Designing an antibody against a DUF190 domain-containing protein

The target, a DUF190 domain-containing protein: MRGFLVIFFTQQSRRHQGKMLGDWIVDLAKEMGLRGATLSTGIEGFGHTGRLHSSHFFEFADQPTEIRMAITEDESDRLFKRLEAEDFSVFFIKTPIEMGSVGKNTNGPHSA

The starting antibody Fv: VH: QITLKESGPTLVKPTQTLTLTCTVSGFSLKFNQVHWIRQPPGKALEWLGVIKPFGTKKYNAAFMSRLTITKDNSKNQVVLTMNNMDPVDTATYYCARLGDFHDGFAYWGQGTLVTVSS VL: DIQMTQSPSSLSASVGDRVTITCKASQDIDIELAWYQQKPGKAPKLLIYDADKLHTGVPDRFSGSGYGTDFTFTISSLQPEDIATYFCQQYYKLPRTFGQGTKLEIK

Predicted structure:
Amino acid sequence: MRGFLVIFFTQQSRRHQGKMLGDWIVDLAKEMGLRGATLSTGIEGFGHTGRLHSSHFFEFADQPTEIRMAITEDESDRLFKRLEAEDFSVFFIKTPIEMGSVGKNTNGPHSA
Amino acid sequence: QITLKESGPTLVKPTQTLTLTCTVSGFSLKFNQVHWIRQPPGKALEWLGVIKPFGTKKYNAAFMSRLTITKDNSKNQVVLTMNNMDPVDTATYYCARLGDFHDGFAYWGQGTLVTVSS
Amino acid sequence: DIQMTQSPSSLSASVGDRVTITCKASQDIDIELAWYQQKPGKAPKLLIYDADKLHTGVPDRFSGSGYGTDFTFTISSLQPEDIATYFCQQYYKLPRTFGQGTKLEIK
Repeated sequence: MRGFLVIFFTQQSRRHQGKMLGDWIVDLAKEMGLRGATLSTGIEGFGHTGRLHSSHFFEFADQPTEIRMAITEDESDRLFKRLEAEDFSVFFIKTPIEMGSVGKNTNGPHSA
Repeated sequence: QITLKESGPTLVKPTQTLTLTCTVSGFSLKFNQVHWIRQPPGKALEWLGVIKPFGTKKYNAAFMSRLTITKDNSKNQVVLTMNNMDPVDTATYYCARLGDFHDGFAYWGQGTLVTVSS
Repeated sequence: DIQMTQSPSSLSASVGDRVTITCKASQDIDIELAWYQQKPGKAPKLLIYDADKLHTGVPDRFSGSGYGTDFTFTISSLQPEDIATYFCQQYYKLPRTFGQGTKLEIK
């Protein structure tokens, strides 16, 4: 099945509407019925500004956070339209993918 | 280097339409939102509206009936149109951009004073 | 709309003094608040975002604190170049709203 890999990049300390922004995005994806979303937090990295982001610097360091989704084109269009209703900005990448399942269980349609 | 610059008329008569252009450099309107803010002389700043990367527009309800924001990504221009100007609309008009990783206004144009009088 | 109320409206202090300005939101805005400096005839300059985070290139004598409805901006040791008007601004909910400003003068 064809779709998109969408990855949002932010920091753990970013907040929106009283939530951490990463959690807010995952909650939104769930409410919209998207196929799934994975939030992950890195230990260290840097972005397009060249600034170091690291959990080694407690109050001064901000852990990088990624939210990954494998979604259809229709789901992607609905998601980005919905995000534009919010008063924040978040960096993303979006790349075409092929997705599916492998290693099906034994009780599939062919067993009947 | 990220820059924003407002341009347009500095004097407008009551009832006329104001058109201001924000010309941006060092970033893409395809991926960045631009806000319009104004400041009447000696008064607080007032947020007017925003145009989002994919074209969504949000306006302050106080100005919504006479305010339009549009953009041309290829020309690096964001355009503010405000109908039916009144002397109370005399203000310095700014365009602004959010920070790279936060939602404060990190980048501002120098502003343009628009005077509305007979 | 969320109303932002600053105190005081004006302030006079000597070089080296500690200066404190407060900002109160009419409802809970979590930490979604910025502080700006504005000199006459110039655009605002961002100093603090997310209540307590220093914007790049801003001297560390500037600081912010607060959560919910009550926020504080501090200059630890006032310098002559700090003559300006200072504004808070919330971005919890649209429309974004600004405090009326605090005019800071040097004695």

Numbering is sequential along each chain. Binder residues are marked heavy or light, and all others belong to the target. The site includes a basic and polar loop at R14 to G18, a patch at H48 and T49, and a helix bearing F80 and E84 that runs into a loop at E86 to S89. All structures and outcomes here come from computation, not experiment. Each variant is built on the working design, the best so far, and compared with it.

We begin with heavy Q33R, heavy D100N, heavy H102F and light K53N. Heavy Q33 hydrogen-bonds to the F88 backbone and heavy D100 rests on T49, while heavy H102 grazes R14 and light K53 grazes S13. In the model, this set seems to hurt binding. No reliable pose emerges, so a poor fit of arginine beside F88 is only a guess.

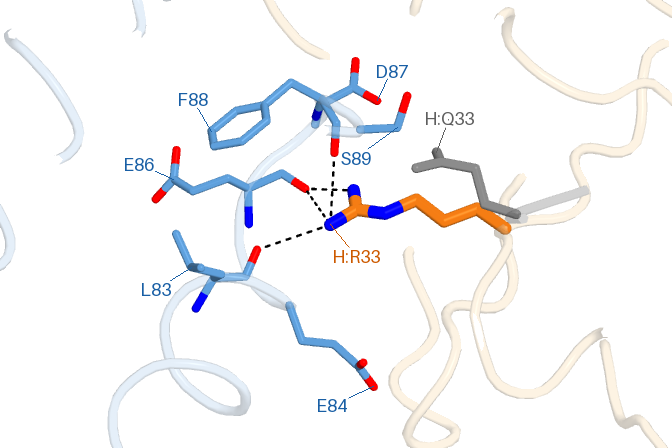
Heavy Q33R near D87, F88 and S89, with the old side chain gray, the new one orange and target residues blue. Each close-up shows one of several predicted models, with close polar atoms joined by dashes; only those that persist from model to model count as bonds in the text.

Next come heavy D100R, heavy H102W, light T56P and light Y91R. Heavy D100 lies against T49; the others only brush R14, R51 and D87, respectively. The modeled complex suggests looser binding. Heavy R100 still meets T49 and light R91 bonds to the R15 backbone, but heavy D103 loses its bond to S89. Added positive charge may be unwelcome near the basic loop.

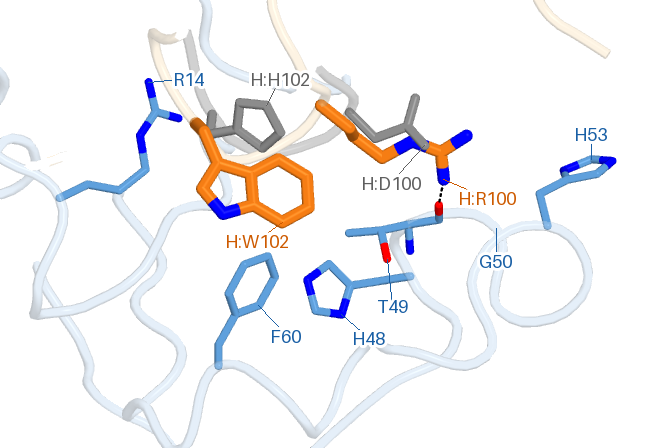
Heavy D100R and heavy H102W, with target R14, H48 and T49.

Now take heavy G55K with light R96K. The glycine grazes E84, and the arginine forms a salt bridge with D87. If these mutations are introduced, binding is expected to weaken. Heavy K55 still only grazes E84, and light K96 makes no lasting contact. Lysine keeps the charge but may lack the reach and forked tip needed for D87.

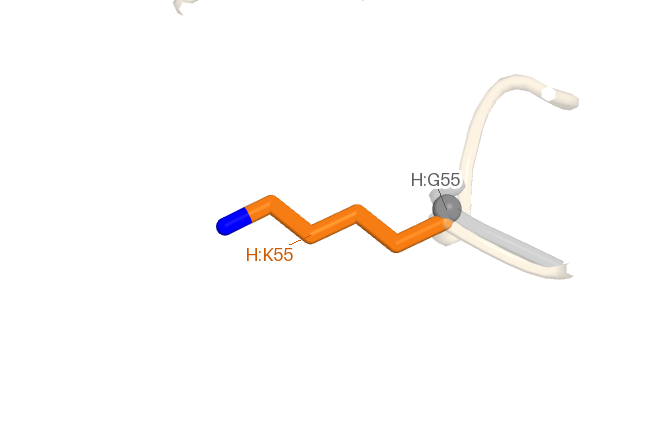
Heavy G55K, with no target residue close enough to draw.

Heavy K52R and light Y91D replace a lysine bonded to the E84 and E86 backbones and a tyrosine brushing D87. The pair seems to hurt predicted binding. The pose changes, heavy R52 holds only E84, and light D91 has no steady partner. Either the bulkier arginine or an acid near D87 could be responsible.

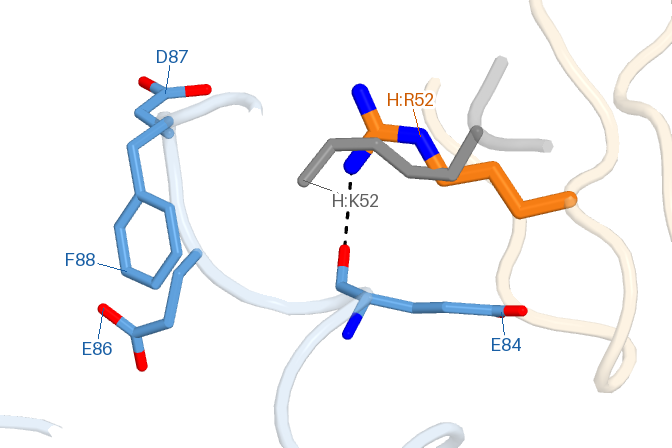
Heavy K52R beside target E84, E86 and D87.

Consider heavy D103H alone. This CDR-H3 aspartate forms a salt bridge with R14, lies against F88 and bonds to the S89 backbone. The model suggests that the mutation loosens binding. The histidine merely rests on S89, and the pose shifts. The carboxylate probably anchors the binder by engaging both target loops at once.

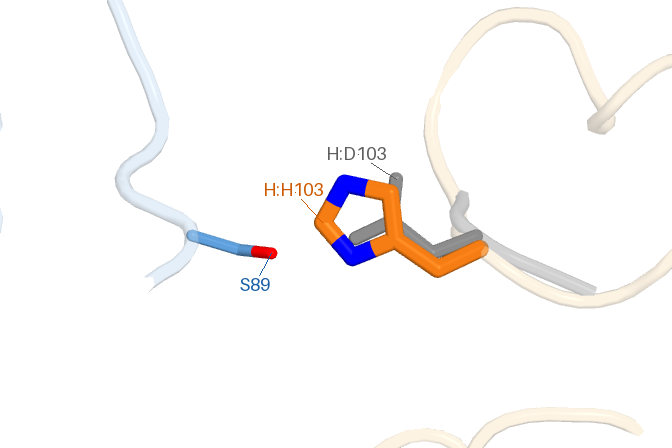
Heavy D103H beside target S89, with the old binder laid onto the new pose.

Another variant combines heavy K58G, heavy D103Y, light L94N and light R96N. Heavy K58 touches A85, heavy D103 pairs with R14, and both light residues engage D87. With these changes, binding is expected to weaken greatly. The pose is too uncertain to read. Removing the salt-bridge partners of both R14 and D87 is a plausible cause.

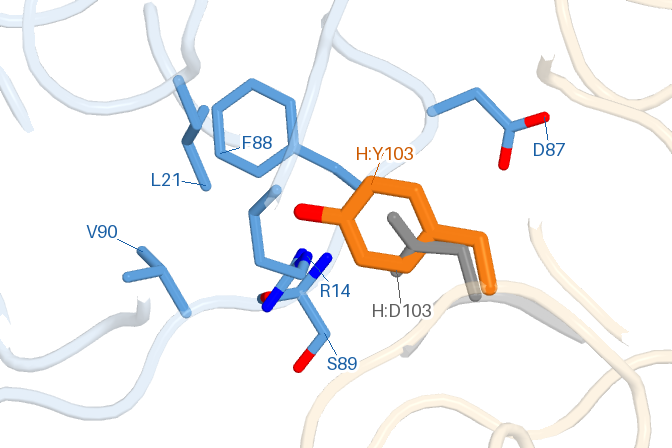
Heavy D103Y near target R14, F88 and S89, with the variant laid onto the earlier design's pose.

Still on the starting sequence, take heavy D100S and light D30S. The heavy aspartate touches T49; the light one contacts G18 and forms a salt bridge with R15. This pair seems to help predicted binding, and both serines enter the working design. Heavy S100 meets H48, while light S30 only skims R15 and G18. Light E32 gains packing against R15 and H16 and a bond to the G18 backbone, which may outweigh the lost bridge.

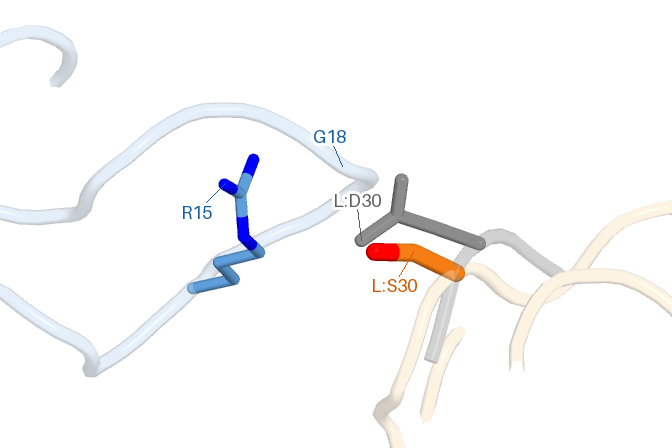
Light D30S beside target R15 and G18.

Now come heavy F54V, heavy T56I, heavy F101L and light S30T. Heavy F54 covers F80 and E84, heavy T56 bonds to K81 and E84, heavy F101 contacts H48 and R14, and light S30 skims R15 and G18. The modeled complex suggests much looser binding. No dependable pose remains. Isoleucine lacks threonine's hydrogen-bonding hydroxyl and valine may be too short to reach F80, but neither effect is isolated.

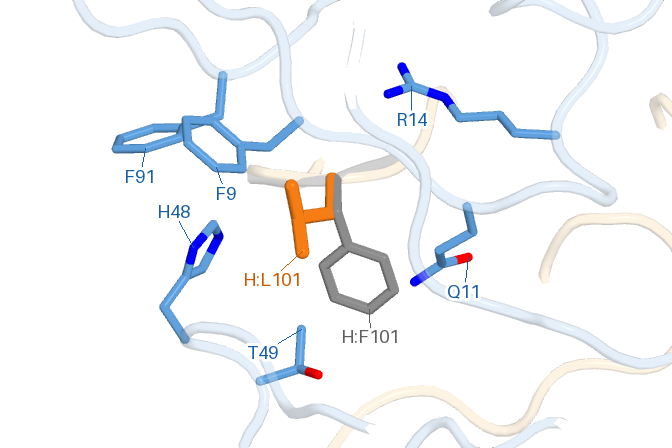
Heavy F101L near target R14, H48, T49 and F91.

Light Y92R replaces a CDR-L3 ring lying against Q17. If it is introduced, predicted binding weakens sharply. The arginine only brushes R15 and D87, and both heavy Q33 and heavy D103 lose contacts with F88. The ring likely helps seat the wider interface, whereas a positive charge sits poorly near R15.

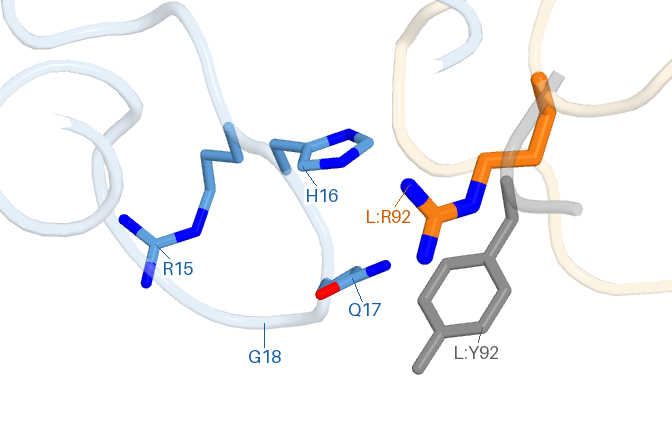
Light Y92R beside target R15, H16, Q17 and G18.

Next are heavy F31Y, heavy G99D, light I31M and light K93N. Heavy F31 touches F92 and light I31 touches R15; the other two have no steady contact. In the model these seem to help binding, and all four join the working design. Heavy D99 bonds to S89 through its own backbone, light M31 spans R14 and R15, and light N93 bonds to Q17, although heavy Y31 loses contact. Flexible methionine may suit the long arginine stems, and asparagine the glutamine amide, but the credit belongs to the group.

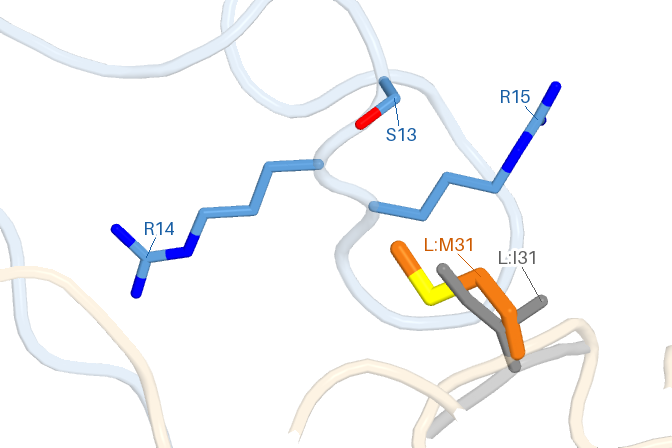
Light I31M beside target S13, R14 and R15.

Heavy S100D restores aspartate where serine now just brushes S89, V90 and F91. The model suggests essentially unchanged binding, and serine stays. Aspartate makes the same faint contacts, so the choice between them appears to matter little here.

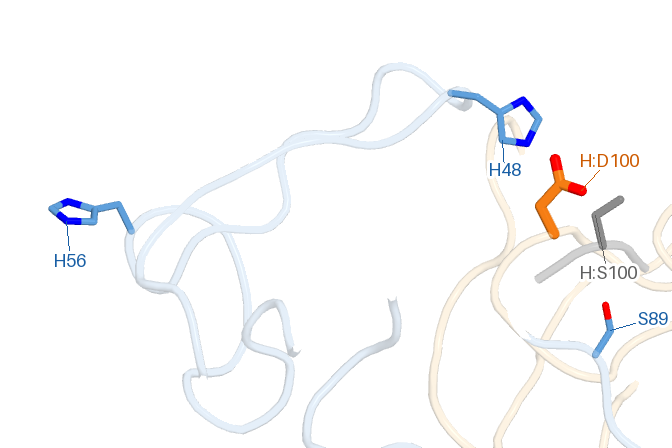
Heavy S100D with target H48, H56 and S89.

Take heavy G55K with heavy F101I. The glycine grazes E84; the phenylalanine lies against F57 and F91, its backbone bonded to R14. With this pair, binding is expected to weaken. Heavy K55 adds no contact, and heavy I101 keeps the R14 bond but packs against H48 and T49 instead. Contacts with K81 and S89 are lost elsewhere. A ring may suit the target's phenylalanines better, though replacing glycine could also strain CDR-H2.

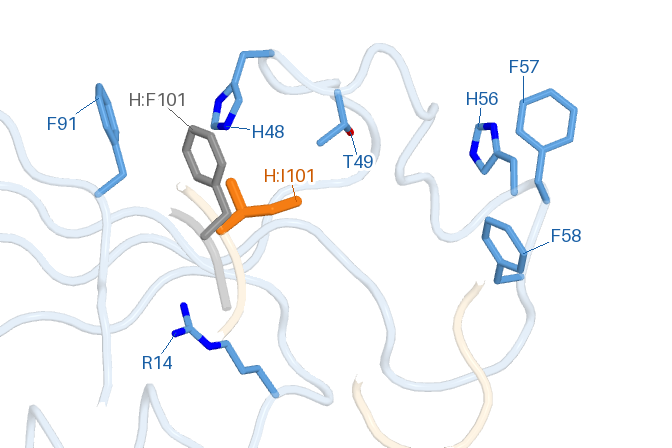
Heavy F101I among target H48, T49, F57 and F91.

Heavy P53N, heavy L98V, heavy S100L and heavy H102A come together. Heavy L98 rests on S89; the proline only grazes E84, the serine S89 to F91, and the histidine R14 and S89. The set seems to hurt predicted binding. Heavy N53 gains a backbone bond to E84 and heavy L100 meets F91, but heavy V98 hardly reaches S89 and heavy D99 loses its bond there. The looser hold on S89 may outweigh those gains.

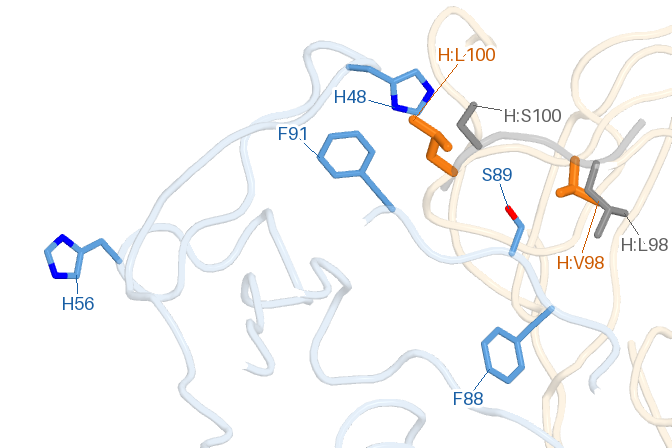
Heavy S100L and heavy L98V near target F88, S89 and F91.

Heavy F54L changes a residue that lies against F80, K81 and E84 and bonds to E84 through its backbone. The modeled complex suggests tighter binding, and leucine enters the working design. The same contacts persist, and light K53 gains one with D62. Leucine may fit the helix more comfortably, but the local contacts do not explain the gain.

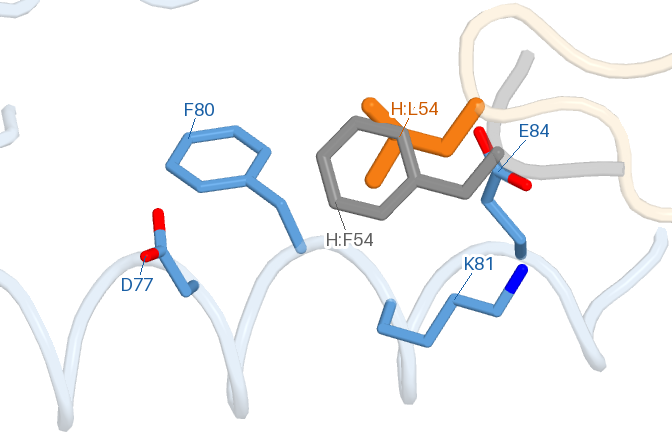
Heavy F54L beside target F80, K81 and E84.

Now pair heavy S100D with light S30D. Here heavy S100 shares a backbone hydrogen bond with F91, and light S30 skims R15 and G18. If both aspartates return, binding is predicted to weaken. Heavy D100 trades the F91 bond for contact with H48. Light D30 regains its R15 salt bridge, but light M31 loses R14, light E32 loses R15 and light K53 loses its bond to S13. Since heavy S100D alone is neutral in a slightly earlier design, light S30D is the likelier cause, perhaps by unsettling its neighbors.

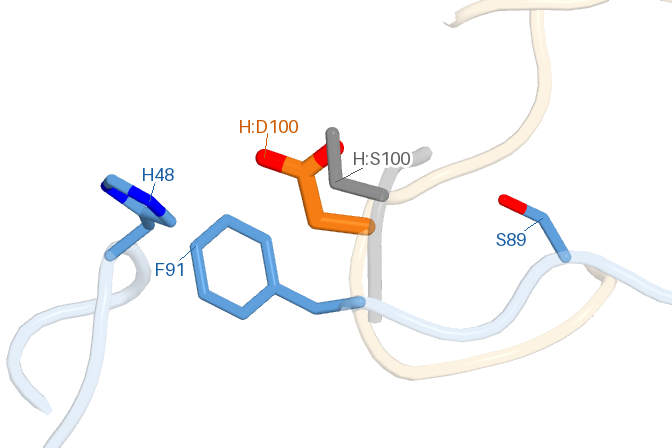
Heavy S100D with target H48, S89 and F91.

The best design overall carries heavy F31Y, F54L, G99D and D100S, with light D30S, I31M and K93N. It is predicted to bind far better than the start, through a confidently modeled interface.

Its sequence: VH: QITLKESGPTLVKPTQTLTLTCTVSGFSLKYNQVHWIRQPPGKALEWLGVIKPLGTKKYNAAFMSRLTITKDNSKNQVVLTMNNMDPVDTATYYCARLDSFHDGFAYWGQGTLVTVSS VL: DIQMTQSPSSLSASVGDRVTITCKASQDISMELAWYQQKPGKAPKLLIYDADKLHTGVPDRFSGSGYGTDFTFTISSLQPEDIATYFCQQYYNLPRTFGQGTKLEIK

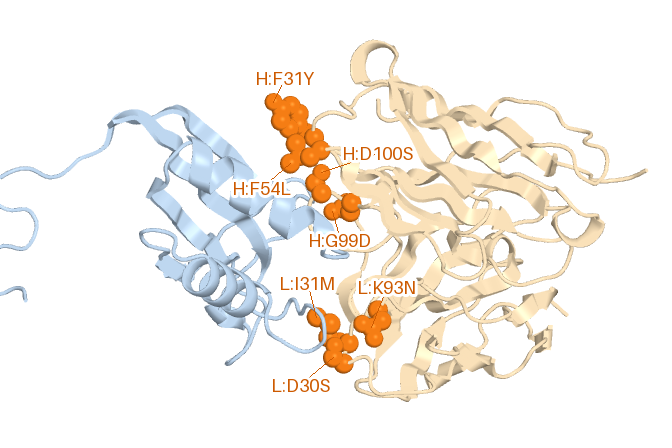
The final complex, with the target pale blue, the binder pale orange and side chains that differ from the start as orange spheres.

What does this target want? Most clearly, the predictions favor aspartate at heavy 103, linking R14 to S89, and tyrosine at light 92 against Q17. On the helix they prefer leucine to phenylalanine at heavy 54.

Grouped mutations give less certain support to a hydroxyl at heavy 56 for K81 and E84, heavy K52 and heavy Q33 for the target backbone, light R96 for D87, heavy L98 for S89 and an aromatic ring at heavy 101. Along the basic loop, the favored combination is small, neutral light S30, flexible light M31, acidic light E32 and an amide at light 93. Heavy 100 can accept serine or aspartate.

The predictions argue against adding arginines near R14 and R15, and against assuming that lysine and arginine are interchangeable. They also disfavor gaining a salt bridge at the cost of the contacts around it.